The target is the bacterial cobalamin biosynthesis protein CbiX.

Target sequence: MSRETIILLGHGSRRIEANDILRSIVKIIKPKFPDEYMECAFLEFAEPNINDALENAVAGGSNLIYVIPYFLYSGNHVSRDIPNILKKFSVKYPNVNIKYGDYLGIDEKLSELAIERIMAVKRPSSRG

Starting nanobody, numbered sequentially along the chain: QVQLVETGGGLVQPGGSLRLSCTASGFTFSDYYMNWVRQAPGKGLEWLSLIGASGSSTSYADSVKGRFTISRDNAKNTLYLQMNSLQPDDTAVYFCARLDAVKSGGVIIFEWHWGQGTQVTVSS

Predicted structure:
């Protein structure tokens, strides 16, 4: 029975409160994936960094790792830096499979959330 | 279709040398990083070395650093591994390998393409 690990990967911030948002997102998502290990990781400024998270997954017995970029946009990190990190790791561990998912981007679910925020700020005050 | 054919394996005494070759076809060889990987009897795959597309950058596993040299000739679509100071624990099947990032349905997967391998046996 091989193990599978899901890593939600953020950029990371020197502000711990910002990093805690991603940690909270993992807690919300984790019950939907009861058969997999799940954690967050960060490119910079916060632990675990992506290399440590990948190493921990292998050490824990995972031979299949899913990496999901928790990014709104496809900049150099999403399109180049993260894929290069994952490719280098795949070279080091040829028995481990890595799948790199899509960034958040354009999706009806995100636009619906943005609309909700817009409507909330436009709501008139009822204080007469 | 991607094809990788390794040659140059054989029986060699401890301390000896071998040069492996890998002829590539079915893809633009000069666009790809190339790797050597080996599998010892009863063991998993062990990555040994990589070389960048132009041949200007190389990297080695600690187990072979200083003894093995990867090189390539893009005009001949050929990858090489010079192996010196061979020891009995270098006995393995050696594979020429290309690691691809393949996009499928918005997902990138990292997929190895292997040759058939060439046997290297180090024994007195």
């Amino acid at each position: 029975m091989s193990r599978e690990t899901i890593i939600l990967l953020g950029h990371g911030s020197r502000r711990i409160e910002a990093n805690d948002i991603l940690r909270s997102i993992v807690k919300i998502i984790k019950p939907k994936f009861p058969d997999e290990y799940m954690e967050c990781a960060f490119l910079e400024f916060a632990e675990p960094n992506i290399n440590d998270a990948l190493e921990n997954a292998v050490a824990g017995g995972s031979n299949l790792i899913y990496v999901i970029p928790y990014f709104l946009y496809s900049g150099n990190h999403v399109s180049r830096d993260i894929p290069n990190i994952l490719k280098k790791f795949s070279v080091k561990y040829p028995n481990v499979n890595i799948k790199y998912g899509d960034y958040l981007g354009i999706d009806e679910k995100l636009s619906e959330l943005a609309i909700e925020r817009i409507m909330a700020v436009k709501r008139p005050s009822s204080r007469g | 279709q991607v094809q990788l054919v390794e040659t140059g394996g054989g029986l060699v005494q401890p301390g000896g040398s071998l040069r492996l070759s890998c002829t590539a076809s079915g893809f633009t060889f000069s666009d790809y990083y190339m790797n050597w990987v080996r599998q010892a009897p009863g063991k998993g795959l062990e990555w040994l070395s990589l070389i960048g597309a132009s041949g200007s950058s190389t990297s080695y596993a600690d187990s072979v650093k200083g003894r093995f040299t990867i090189s390539r000739d893009n005009a001949k679509n050929t990858l090489y591994l010079q192996m010196n100071s061979l020891q009995p624990d270098d006995t393995a099947v050696y594979f020429c390998a290309r690691l691809d990032a393949v996009k499928s349905g918005g997902v990138i997967i990292f997929e190895w393409h292997w040759g058939q391998g060439t046997q290297v046996t180090v024994s007195s």

Every structure and binding outcome here is a computed prediction, with no measurement behind it.

Round 1 makes the substitution F110→L in the binder's CDR3 loop. The starting design cannot be placed reliably on CbiX, so what F110 touches is unknown. The variant is predicted to bind more weakly, and the start remains the baseline. With its placement also unresolved, we can only guess that the aromatic ring offers something leucine cannot.

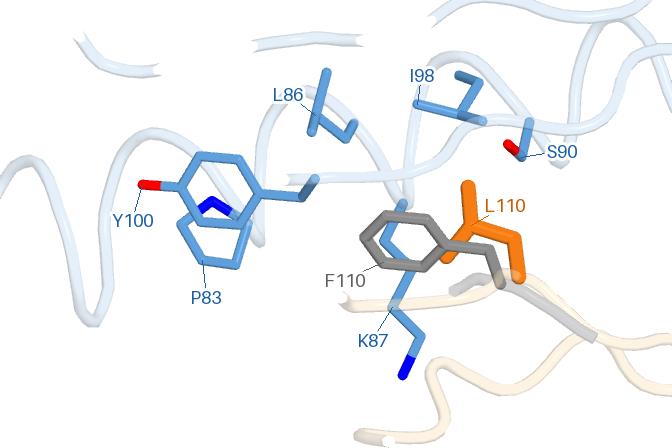
F110→L, with the old side chain in gray, the new one in orange, and target residues including L86, K87, S90 and I98 in blue. Throughout, dashed lines are the polar contacts of just the one model drawn; the text follows the consensus of the predictions, so the two can differ.

Round 2 pairs L99→D + I108→Y, both in CDR3 and neither with known contacts. The pair is inferior by the score and is dropped. There is still no dependable binding mode, and the cost could come from the new charge, the bulkier ring or both.

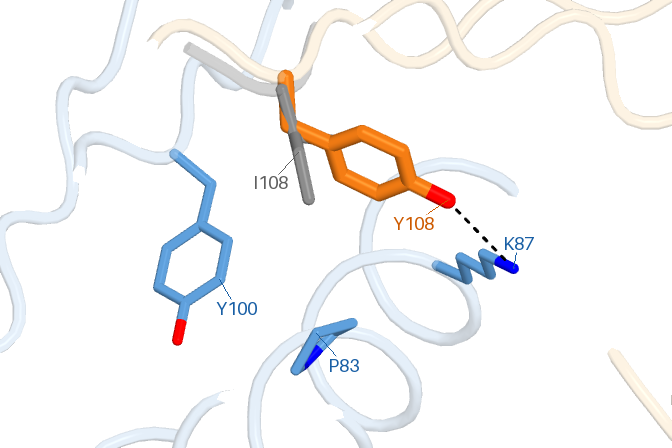
I108→Y near target residues P83, K87 and Y100.

Round 3 tries S104→R, replacing a CDR3 serine whose partners are likewise unknown. This design is predicted to bind much more tightly and becomes the baseline. The nanobody now has a credible position on the target, yet R104 makes no consistent contact with it. The contacts do not explain the gain, though an effect on loop shape or overall charge is possible.

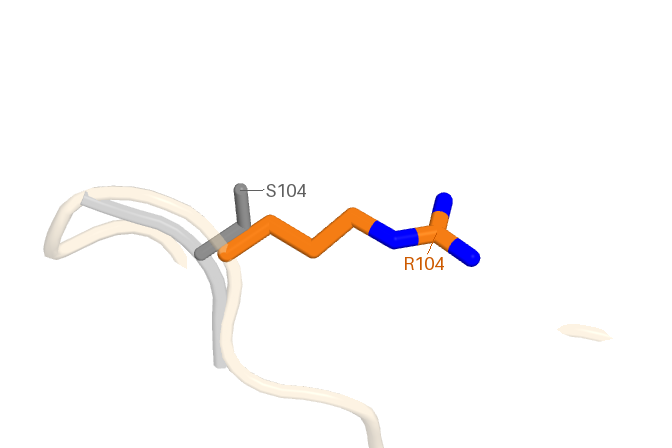
S104→R, with no target residue close enough to draw.

In round 4, I108→V shortens a residue that rests against target Y100 and shares a backbone-to-backbone hydrogen bond with it. Predicted binding is essentially unchanged, so the baseline keeps isoleucine. Valine preserves both interactions, which probably explains the tolerance. Elsewhere, binder L99 gains a backbone hydrogen bond to target K87, while binder L45 stops packing against target N95.

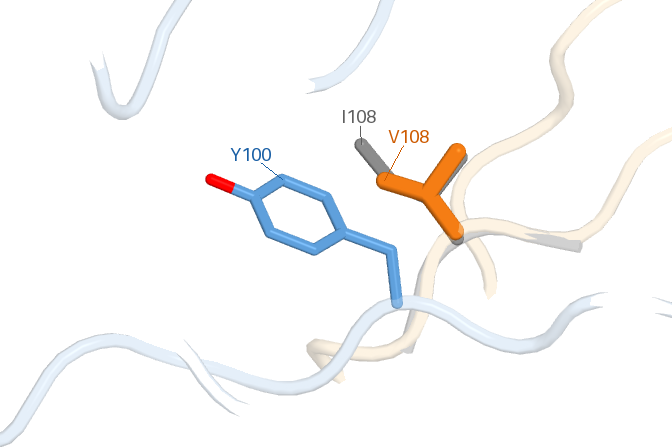
I108→V beside target Y100.

Round 5 brings W112→N to a CDR3 tryptophan that lies against target V91 and P94. By the score the result is far inferior, and W112 stays. The complex can no longer be modelled with confidence. Valine and proline present a nonpolar surface, which a small polar amide presumably covers much less well than a broad indole ring.

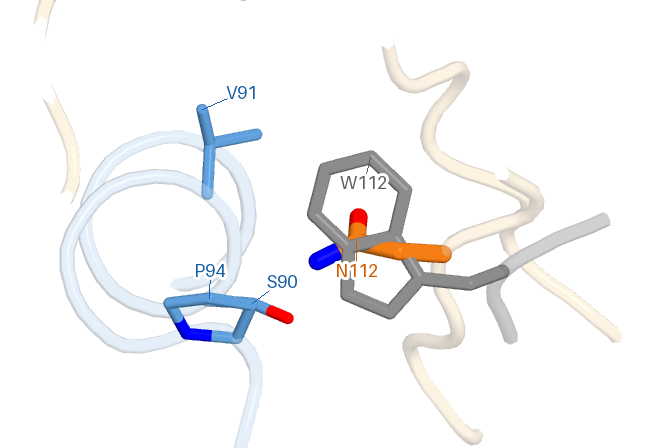
W112→N with target S90, V91 and P94.

Round 6 makes L99→A, where the binder's leucine sits against K87, S90 and V91 on a target helix. Much weaker binding is predicted, and the substitution is discarded. The variant has no reliable placement. Alanine is still nonpolar, so the likely problem is that a methyl group cannot fill the space leucine occupied.

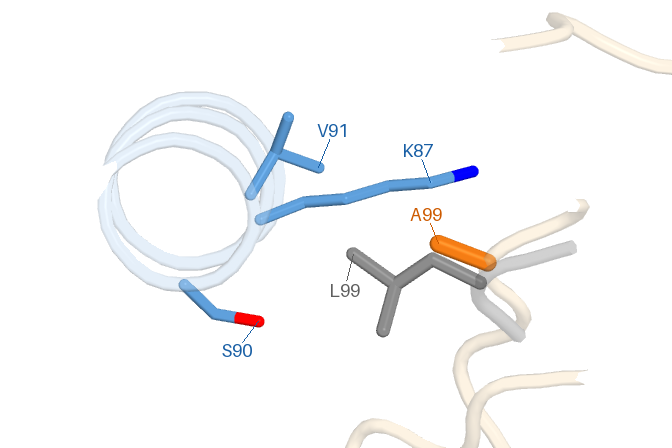
L99→A facing target K87, S90 and V91.

Round 7 combines L99→E + F110→G. Alongside the leucine's helix contacts, binder F110 touches target L86, K87 and S90, plus I98 on a strand. The combination is far inferior by the score, leaving the baseline as it was. No trustworthy pose emerges. Adding a charge and deleting a ring plausibly strips away nonpolar packing, but their effects cannot be separated here.

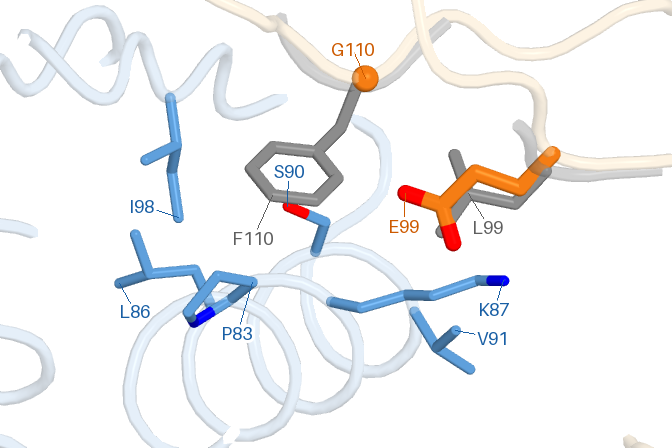
L99→E + F110→G laid onto the earlier design's pose, with target residues including L86, K87, S90, V91 and I98.

Round 8 tests I109→T at a CDR3 position that leans on K99 of the target strand. The variant is predicted to bind more tightly and takes over as the baseline. Threonine keeps that contact, while binder V107 loses its packing against the same lysine. Threonine is branched like isoleucine but carries a hydroxyl, which may better suit a charged neighbor, although no new hydrogen bond appears.

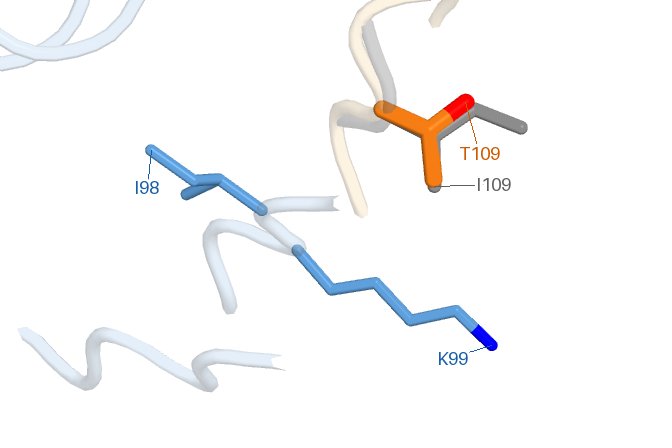
I109→T next to target I98 and K99.

In round 9, G106→N adds a side chain to a CDR3 glycine that only grazes target Y100, G101 and D102. The two designs are about level by the score, and glycine is retained. N106 settles against target D102, and binder V107 regains its packing with target K99. Extra contact at this edge seems to bring little net benefit.

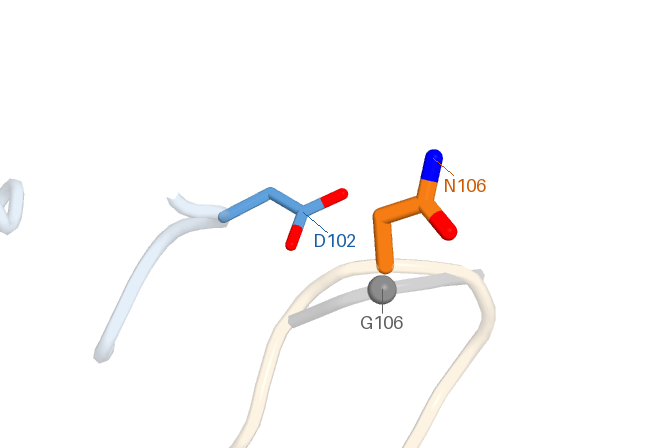
G106→N beside target D102.

Round 10 joins N35→V + F110→Q. Binder N35, in CDR1, just brushes target V91, while F110 spans target L86, K87, S90 and I98. This pair is predicted to bind far more weakly and is set aside. Its position on CbiX is uncertain. Trading the ring for a polar amide is a reasonable suspect, but N35→V may contribute too.

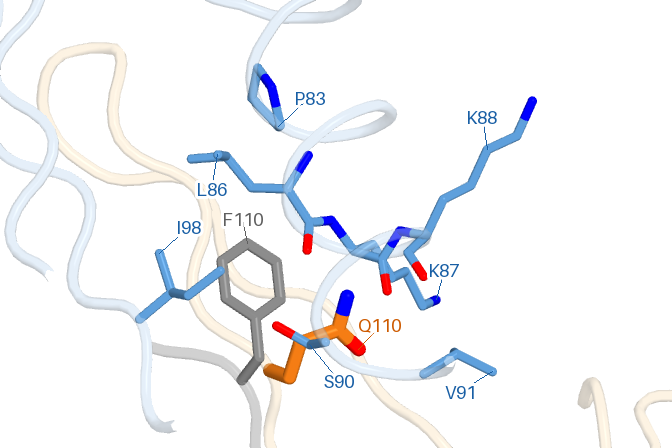
F110→Q laid onto the earlier design's pose, among target residues including L86, K87, S90 and I98.

Round 11 makes W112→F, changing the aromatic group that covers target V91 and P94. The variant proves far inferior by the score, so tryptophan remains. Phenylalanine still touches both residues, and binder V107 picks up packing with target K99, so the contacts alone do not account for the drop. Together with round 5, this suggests that the indole's size and shape matter.

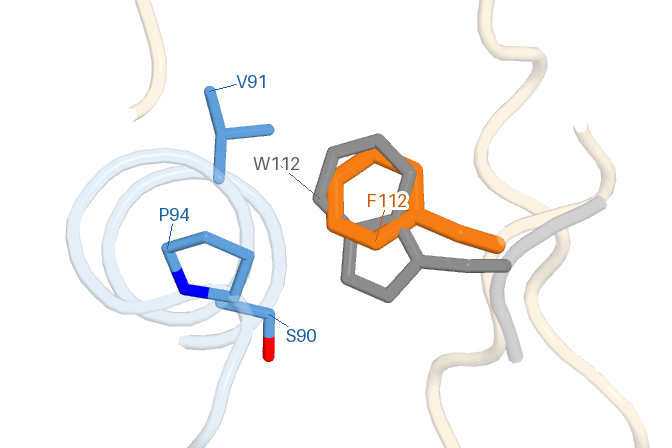
W112→F with target S90, V91 and P94.

Round 12 introduces F110→E alone, at the ring lying against target L86, K87, S90 and I98. Predicted binding is much weaker, and the baseline holds. The model cannot settle on a binding mode. Although target K87 offers a positive charge nearby, a carboxylate is probably costly to bury beside leucine and isoleucine. Since leucine also fell short at position 110, the site appears to prefer a large ring.

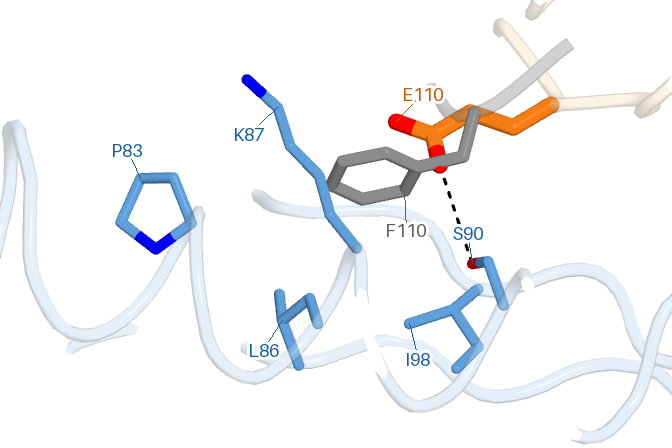
F110→E near target P83, L86, K87, S90 and I98.

In round 13, V107→L lengthens a CDR3 residue in glancing contact with target K99 and Y100. It comes out inferior by the score and is not kept. Leucine's contact is just as light, now with target Y100 and G101. That shift explains little, though valine's branching near the backbone may better suit an extended stretch of loop.

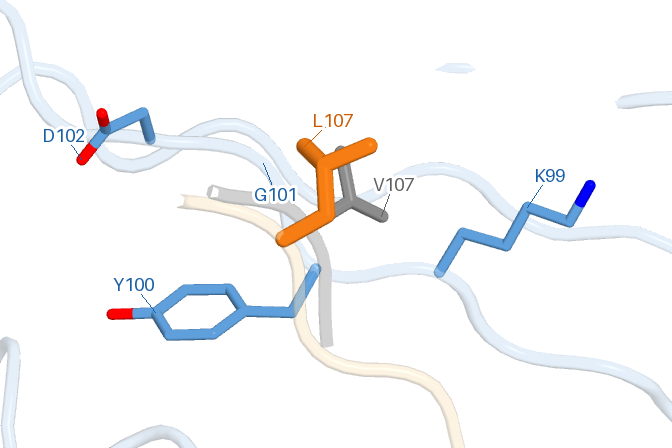
V107→L alongside target K99, Y100, G101 and D102.

Round 14 couples Y33→D + G105→N, in CDR1 and CDR3 respectively. Neither original residue has a persistent target contact. The pair is superior by the score and becomes the baseline. The new residues do not engage the target steadily either, but binder L50 in CDR2 now meets target V91. The benefit may be an indirect adjustment of fit, and neither substitution can be credited alone.

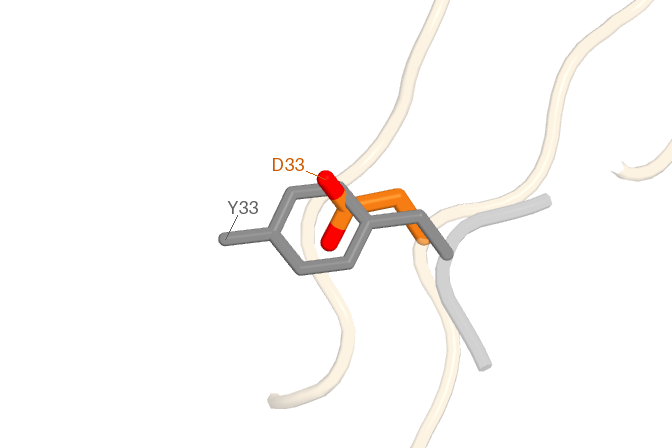
Y33→D, with no target residue near enough to show.

Round 15 tries L99→T at the binder leucine that contacts target K87, S90 and V91. The variant is predicted to bind much more weakly, and leucine stays. Threonine reaches only K87, and binder L50 also loses its contact with V91. As with alanine, a shorter side chain seems unable to cover this face of the helix.

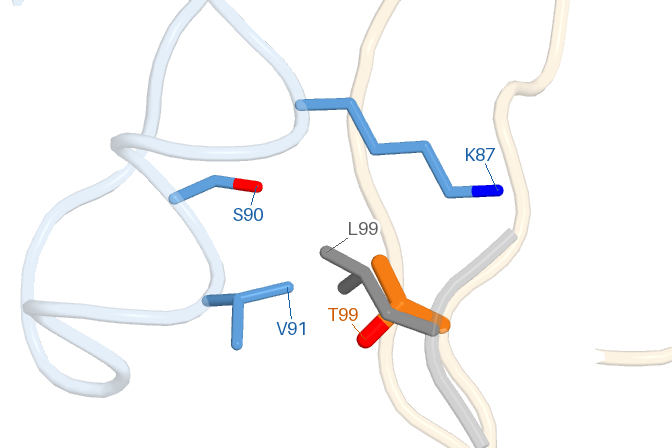
L99→T facing target K87, S90 and V91.

The best design overall is the one from round 14, carrying Y33→D + S104→R + G105→N + I109→T. It is predicted to bind far more tightly than the start, and its interface is modelled with moderate confidence.

Final sequence: QVQLVETGGGLVQPGGSLRLSCTASGFTFSDYDMNWVRQAPGKGLEWLSLIGASGSSTSYADSVKGRFTISRDNAKNTLYLQMNSLQPDDTAVYFCARLDAVKRNGVITFEWHWGQGTQVTVSS

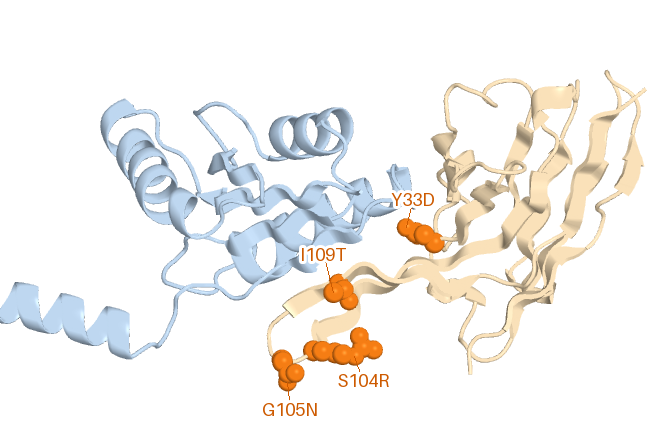
The final complex, with the target in pale blue, the binder in pale orange, and side chains that differ from the start as orange spheres.

Against CbiX, the predictions favor large nonpolar side chains on the target surface running from L86 to P94 and across to I98. Three CDR3 positions appear to carry this interface: leucine at 99 along the helix, phenylalanine at 110 between helix and strand, and tryptophan at 112 over target V91 and P94. The binder's framework residues L45 and W47, with L50 from CDR2, add packing around that same valine and proline, and L45 makes a backbone hydrogen bond to target N95.

Along the target strand, binder position 108 pairs its backbone with Y100 and accepts isoleucine or valine. Threonine is preferred to isoleucine at 109, and valine to leucine at 107. The predictions also favor binder R104, and D33 together with N105, although none has a steady target contact.

What they disfavor most is making binder positions 99, 110 or 112 smaller or more polar. Even conservative swaps, leucine at 110 or phenylalanine at 112, are predicted to weaken binding.